Editing an antibody Fv against an acyl carrier protein

Target, an acyl carrier protein from Streptomycetaceae: MTALYEPIKTKLAQHFNIPEDTITPDTTFDELGLDSLGKVELLCVLQDELGLRIPATDALSAGDTTFGQAVATVEAAQADGSAGEAAQHGTTAPVAGA

Starting Fv, numbered sequentially along its heavy (H:) and light (L:) chains: VH: QVQLVQSGAEVKKPGSSVKVSCKASGGINLRFGVSWVRQAPGQGLEWMGWIVQYRDATNYAQKFQGRVIITADESSNTAYMELNSLKSEDTAVYYCAKGFPFKNKIDPSIITYLMVIWGQGTMVTVSS VL: DIVLTQTPLSLPVSLGDQASISCRSSQSLLNSDGDNYLHWYLQKPGQSPKLLIYKASKRQSGVPDRFSGSGSGTDFTLKISRVEAEDLGVYFCSQTLTPTEITFGAGTKLELK

Co-folded model of the target and the binder:
């Protein structure tokens, strides 16, 4: 729940020029102004730069999704390696949903 | 990349109005904090107001109250600033800026917006 | 209105110099939440302003660590430990203490001697 919090927070802030101080577990993507394209771009950044398995692109679609919920969703995707043997290797092709 | 792209330069006569647009792209929408700031030639920066469309809230600097209208259109991801009754002293570059919210830690109903991502500016010249 | 007074208005430097810019506020910018709502921007020639430092001392992402901000209440300082060519331009302080009144200092032009 917490190991990925700071790395993901840093990538979110860097990619969208968001001041890190505004990002808390309760901050919503609506408050930050991320739209559906922005959420997909975040997931791509996490895959490309952190090597994370990412959830389905619609997993963060609710506008009231909090940053804490997004981190938990991404953390769950790491643990769900049974979706395919590729999860054991990390950054392989399409992300299996939880 | 996150960008704010503003409409082109305008030349206006005194007494007329101008409406400047600001379109966001790159995964950021303008519903949650857009400010407008102007800069007269050789001068400093002057805040005009902001809109938070999601909260149905606007604030205008007292100097511009009654002359400025700030709006946003969610469907086109575009904010607008309209300045009426133009005078020669309104000649300036007009900037839009995307703000991010800072909530007061003691009283979270107090929210200020820090201007971070700026448009390229729109020159408005008011001359007869 | 909260008036921000910057000094100096012009700061000629050589590359590699340390630079220091002051911003003084007519009212305390220390909010009830313990934060100072004073921010620093750089405007390079022909460009829009770019955020460097927020809440007096916090560096915006992508800003080199040669930039540092300090101060509290009414007196604030921006320091550049070693000036580079890309640092030249006009520096503005700005305050956002209340949502209804945002003001800027007059600017400090950092320029080559």

Nothing was measured here: all structures and effects on binding were computed.

1. Relative to the starting design, H:R31K/F32G/A102's three positions were edited together as H:R31K/F32G/F102A, and the mutant was predicted to favor complex formation. In CDR-H1, H:Lys31 formed a salt bridge with target Asp30, which arginine had only grazed. Removing the rings at H:32 and H:102 gave up packing against the target's Asp30 and Glu31 and its Pro19, Asp21 and Thr22, respectively. Meanwhile H:Tyr54 reached Glu31 and H:Lys98 hydrogen-bonded to the Leu32 backbone, so smaller side chains may have let the loops settle differently. This mutant became the reference, the best design so far.

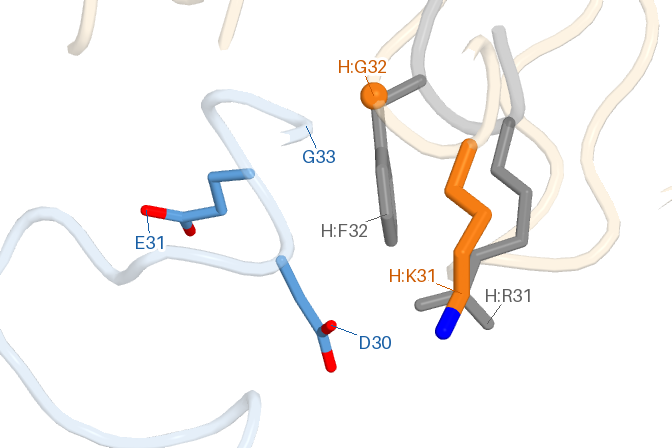
H:F32G and H:R31K beside target Asp30, Glu31 and Gly33, with old side chains gray, new ones orange and target residues blue. In every panel, a dashed line is a polar contact in that particular model; the text counts only contacts that most of the models share.

2. The predicted affinity of H:G32D/I111L/I117V came out far behind the reference. H:Gly32 and H:Ile111 had lightly touched target Glu31, and H:Ile117 had rested against Asn17. The mutant could not be placed reliably, so its contacts were unknown. An aspartate beside the acidic Asp30 and Glu31 could plausibly have been repelled.

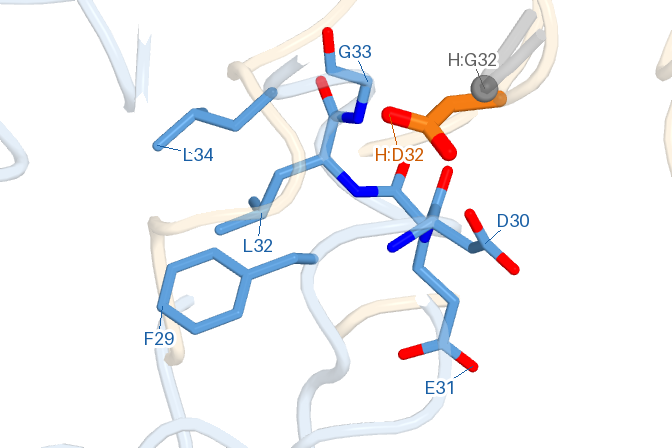
H:G32D, overlaid on the reference pose, near target residues Phe29 through Leu34.

3. Once H:G26A/N29S/I117F was introduced, the modelled interaction weakened. H:Ser29 kept the backbone hydrogen bond to target Gly33, a bond that needs no particular side chain, and H:Phe117 still met Asn17. However, the light contacts of H:26 moved from Phe16 and Glu41 to Asp35 and Leu37, while H:Val2 and H:Ile28 both left Phe16. A shift in CDR-H1 may have cost more in hydrophobic packing than new hydrogen bonds elsewhere repaid.

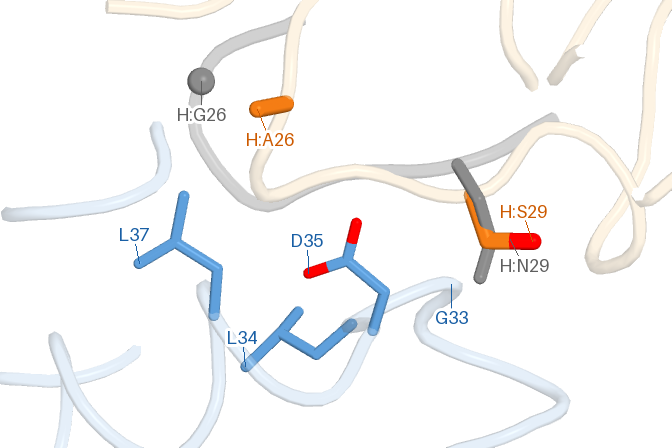
H:N29S and H:G26A with target Gly33, Leu34, Asp35 and Leu37.

4. For H:D107N/L114I, the computed outcome was positive for binding. Both edits lay in CDR-H3. H:107 had no lasting target contact in either form, and H:Ile114 merely brushed Thr22 where leucine had lain against Pro19. The contacts did not explain the gain, although removing a negative charge might suit so acidic a target. Both edits were carried into the new reference.

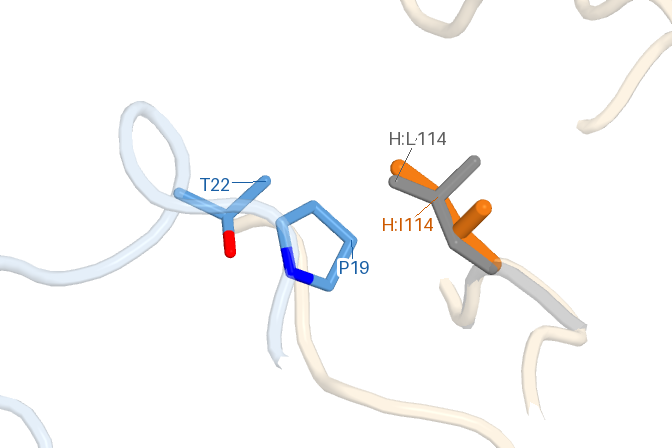
H:L114I beside target Pro19 and Thr22.

5. H:G26P/Y54E/V116Y was predicted to strongly disfavor complex formation. In CDR-H2, the ring of H:Tyr54 had covered target Asp30 and Glu31; glutamate instead put a negative charge close to Glu31, a likely penalty. H:Pro26 shifted toward Asp35 and Leu37, as alanine had. The larger H:Tyr116 added Ile18 to its contacts with Asn17 and Pro19, but H:Ile117 lost Asn17 and H:Lys98 lost its bond to Leu32.

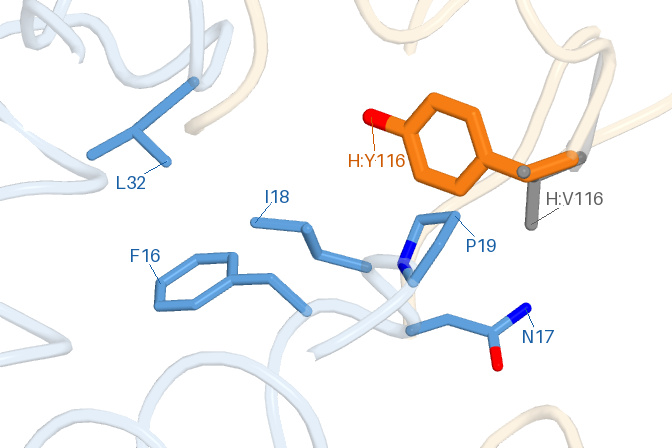
H:V116Y among target Phe16, Asn17, Ile18, Pro19 and Leu32.

6. Set against the reference, H:F100Y/K103R/I114L came out far behind in predicted affinity. H:Phe100, in CDR-H3, had sat against the target's nonpolar Ile18, Pro19 and Leu32. Tyrosine kept these and added Thr22, but its hydroxyl may have been poorly suited to that setting. H:Arg103 preserved the salt bridge to Glu31 while losing lysine's hydrogen bond to the Asp26 backbone. H:Leu114 regained Pro19, showing that a restored contact need not mean a better design.

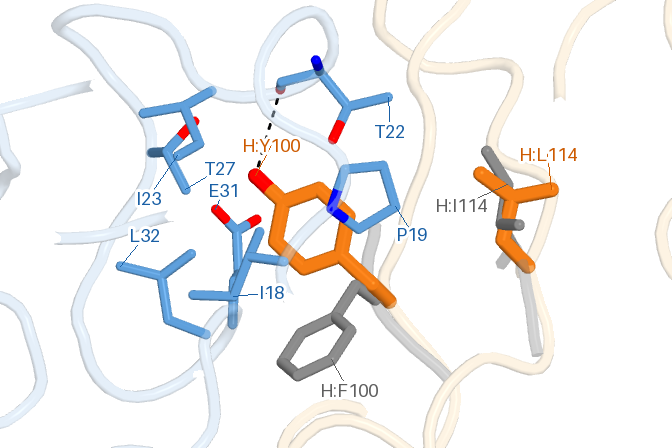
H:F100Y and H:I114L with target Ile18, Pro19, Thr22, Ile23, Thr27, Glu31 and Leu32.

7. With H:I28L/I114V and L:K55R in place, the predicted interaction weakened. H:Leu28 kept target Phe16 and added Leu34, and H:Val114 lay against Pro19 instead of skimming Thr22. In CDR-L2, L:Arg55 lost lysine's faint touch on Thr22. These conservative edits appeared to add packing, so the contacts offered no clear reason for the decline.

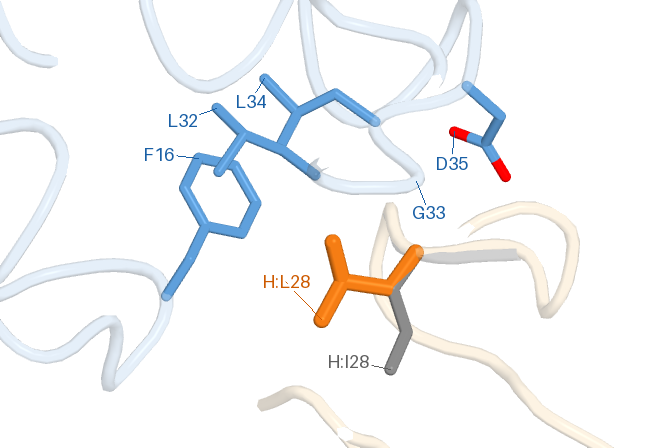
H:I28L with target Phe16, Leu32, Gly33, Leu34 and Asp35.

8. The computed result for H:F100M/V116A was strongly negative for binding. No dependable arrangement of the complex emerged. In the reference, H:Phe100 and H:Val116 had met target Pro19 together, with the former also covering Ile18 and Leu32 and the latter Asn17. Replacing a rigid ring with a flexible chain while shortening its partner probably undermined this hydrophobic cluster.

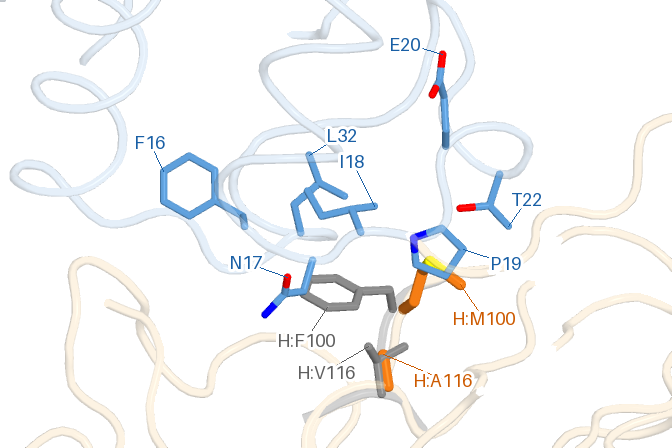
H:F100M and H:V116A, overlaid on the reference pose, near target Phe16 through Glu20, Thr22 and Leu32.

9. Relative to the reference, H:V52D/G99L with L:T98N was predicted to favor complex formation. None of these positions, in CDR-H2, CDR-H3 and CDR-L3 respectively, held a steady target contact before or after. Elsewhere, H:Tyr54 gained a hydrogen bond to target Thr28, H:Lys105 formed a salt bridge with Asp21, and H:Ile114 settled against Pro19, although L:Tyr54 left Thr22. The benefit was presumably indirect, through loop shape, and could not be assigned to one edit. This mutant became the reference.

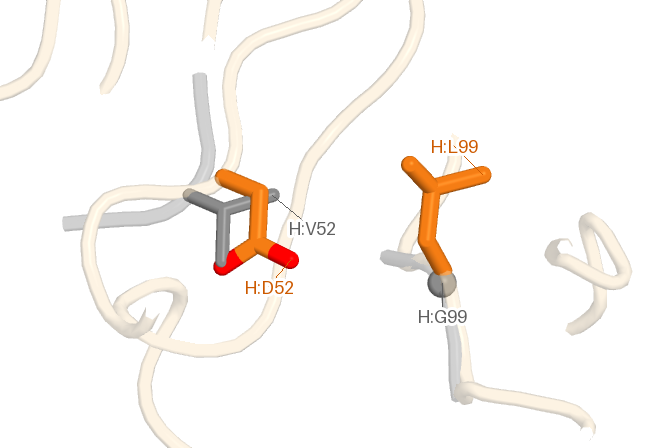
H:V52D and H:G99L, with no target residue close enough to be drawn.

10. In predicted affinity, H:G27P/N29E/G32Y came out behind the reference. H:Gly27 had made a backbone hydrogen bond with target Asp35. Proline, which has no amide hydrogen, lost that bond and leaned on Leu37 and Gly38. H:Glu29 kept the backbone bond to Gly33 but brought its charge near Asp35. H:Tyr32 added packing against Asp30, yet the H:Val2 contact with Phe16 and the H:Lys98 bond to Leu32 disappeared. Lost backbone pairing and charge repulsion were both plausible causes.

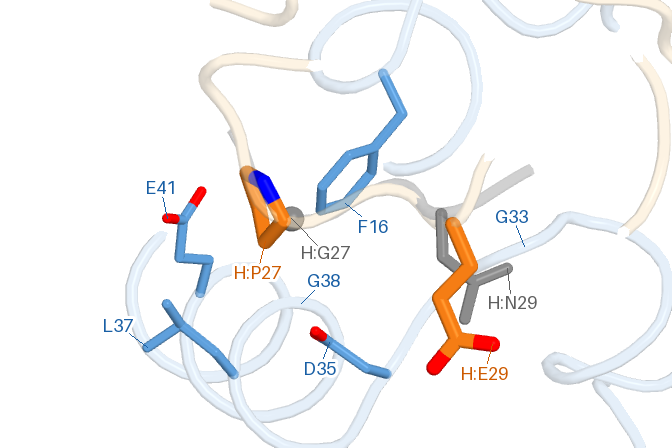
H:G27P and H:N29E with target Phe16, Gly33, Asp35, Leu37, Gly38 and Glu41.

11. Once H:I28E/K98Y/P101A was introduced, the modelled interaction weakened sharply. H:Ile28 had nestled against target Phe16 and Leu34, whereas glutamate made only glancing contacts, and H:Val2 also left Phe16. A carboxylate was probably a poor match for this greasy patch. H:Tyr98 retained a hydrogen bond to the Leu32 backbone, but H:Ala101 gave up most of proline's contact with Glu31.

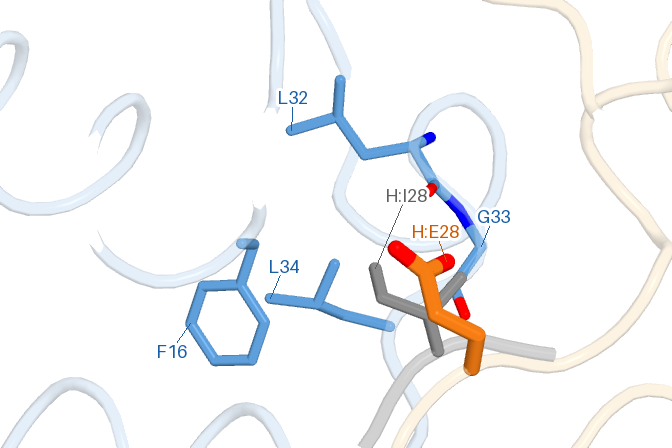
H:I28E beside target Phe16, Leu32, Gly33 and Leu34.

12. For H:I28V/P101Y with L:K55R, the computed outcome was negative for binding. The shorter H:Val28 kept target Phe16 but no longer reached Leu34, while H:Tyr101 lay against Glu31 as proline had. L:Arg55 exchanged a salt bridge with Asp21 for a hydrogen bond to its backbone. The bonds from H:Tyr54 to Thr28, H:Arg55 to Glu31 and H:Lys98 to Leu32 also vanished, suggesting that the bulky tyrosine might have disturbed its surroundings.

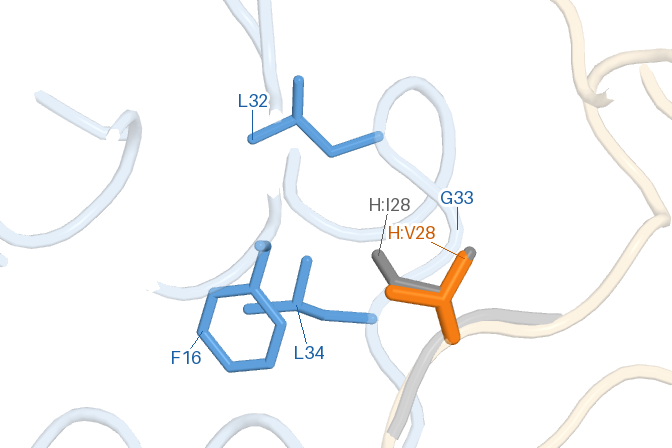
H:I28V beside target Phe16, Leu32, Gly33 and Leu34.

13. L:K55M/S61A was predicted to leave complex formation about the same. L:Met55 lost the salt bridge to target Asp21 and only grazed Thr22, while L:Ala61 touched Gln14 as serine had. That bridge appeared dispensable, perhaps because H:Lys105 and L:Lys58 also paired with Asp21. The reference was retained.

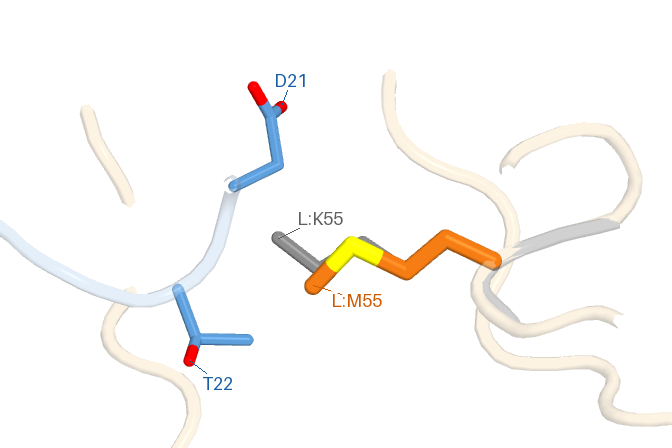
L:K55M near target Asp21 and Thr22.

14. The predicted affinity of H:I28F/Y54F/A102D fell behind that of the reference. H:Phe28 kept target Phe16 and Leu34 and added Gly33. H:Phe54 still covered Asp30 and Glu31 but, lacking a hydroxyl, lost the hydrogen bond to Thr28. H:Asp102 made firmer contact with Thr22 than alanine had, while adding negative charge near an acidic stretch. The lost bond or the added charge may have outweighed the extra packing.

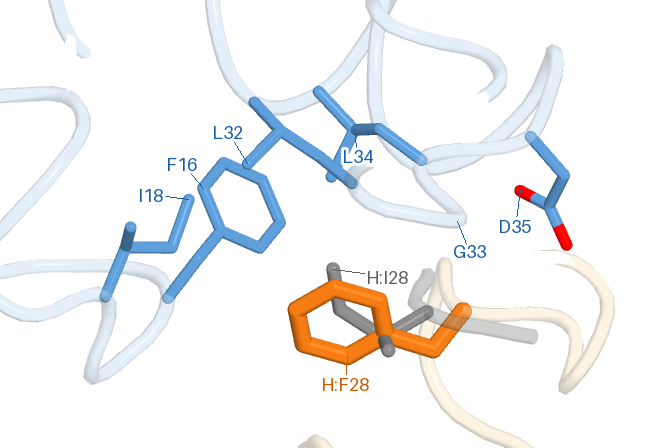
H:I28F with target Phe16, Ile18 and Leu32 through Asp35.

15. With H:R55L and L:S61A introduced, the modelled interaction became much weaker. H:Arg55, in CDR-H2, had formed a salt bridge with target Glu31; leucine made no lasting contact, and the bonds from H:Tyr54 to Thr28 and H:Lys98 to Leu32 were lost too. L:Ala61 again kept Gln14. Because that edit had been tolerated in mutant 13, H:R55L was the likelier cause, suggesting that salt bridges here differed greatly in value.

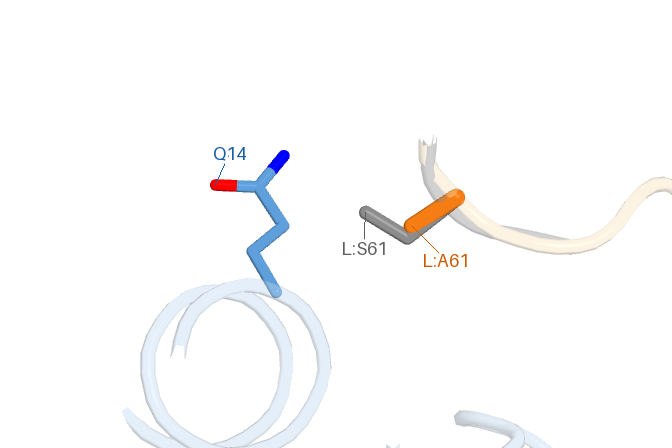
L:S61A beside target Gln14.

16. The computed result for H:Y54R/F100M with L:Y54N was strongly negative for binding. H:Arg54 stayed against target Asp30 and Glu31, but formed no salt bridge and lost the bond to Thr28. H:Met100 kept phenylalanine's partners and added Thr22. In the framework, L:Tyr54 had lain against Pro19 and Asp21 and hydrogen-bonded to the backbone of Glu20 and Asp21; the shorter asparagine kept only Pro19. Removing these aromatic rings together probably loosened the fit, as H:Ile28 also lost Leu34 and H:Val116 lost Asn17.

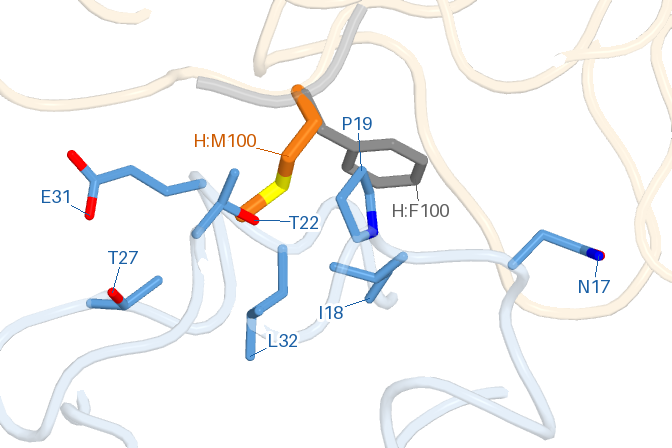
H:F100M among target Asn17, Ile18, Pro19, Thr22, Thr27, Glu31 and Leu32.

17. Relative to the reference, H:F100R with L:Q60E was predicted to strongly disfavor complex formation. The mutant's position on the target was too uncertain to read contacts from. Arginine would have put a charge where H:Phe100 had met Ile18, Pro19 and Leu32. L:Gln60, in CDR-L2, had hydrogen-bonded to the Asn17 backbone, and glutamate lacks the side-chain amide that probably donated that bond.

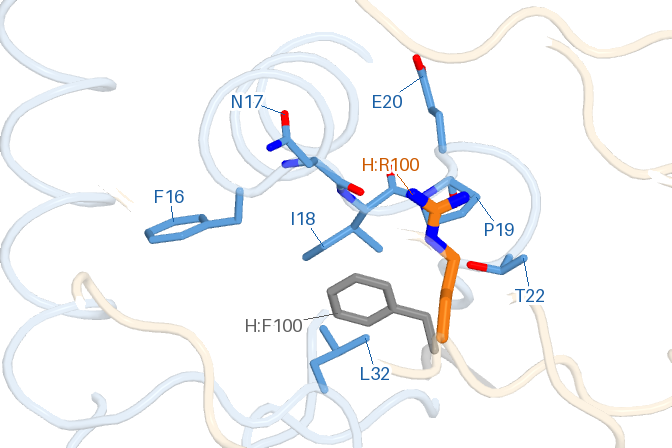
H:F100R, overlaid on the reference pose, near target Phe16 through Glu20, Thr22 and Leu32.

The best design overall was mutant 9, which carried H:R31K/F32G/V52D/G99L/F102A/D107N/L114I and L:T98N. It was predicted to bind far better than the start, and its interface was modelled with confidence.

Final sequence: VH: QVQLVQSGAEVKKPGSSVKVSCKASGGINLKGGVSWVRQAPGQGLEWMGWIDQYRDATNYAQKFQGRVIITADESSNTAYMELNSLKSEDTAVYYCAKLFPAKNKINPSIITYIMVIWGQGTMVTVSS VL: DIVLTQTPLSLPVSLGDQASISCRSSQSLLNSDGDNYLHWYLQKPGQSPKLLIYKASKRQSGVPDRFSGSGSGTDFTLKISRVEAEDLGVYFCSQTLNPTEITFGAGTKLELK

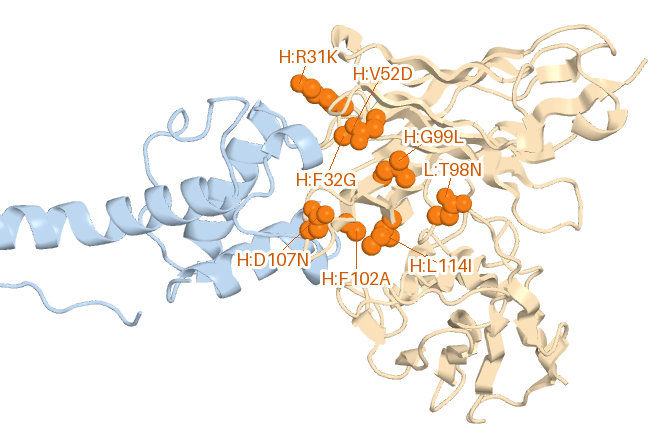
The whole final complex, with the target pale blue, the binder pale orange and side chains that differ from the start as orange spheres.

Because edits always came in groups, the preferences of single positions remained inferences. The predictions favored nonpolar side chains on the target's hydrophobic patches: H:Phe100 against Ile18, Pro19 and Leu32, supported by H:Ile114 and H:Val116, and H:Ile28 against Phe16 and Leu34, with H:Val2 alongside. Every mutant that replaced H:Phe100 fared far worse, and every one that replaced H:Ile28 also fell behind.

On the target's acidic helical residues, the predictions favored basic partners, with H:Arg55 and H:Lys103 at Glu31 and H:Lys105 and L:Lys58 at Asp21; L:Lys55 seemed less important. They also favored tyrosine at both H:54 and L:54, where it combined packing with hydrogen bonding, and side chains able to donate hydrogen bonds to the target backbone at H:98 and L:60. In CDR-H1, the preferred designs kept H:Gly26, had the small H:Gly32, and preserved backbone pairing from H:Gly27 to Asp35 and H:Asn29 to Gly33.

The predictions argued against carboxylates facing Asp30, Glu31 or Asp35, charges on the hydrophobic patches, and proline at H:26 or H:27. Extra contacts alone were a poor guide, and the favored designs included edits that never steadily touched the target.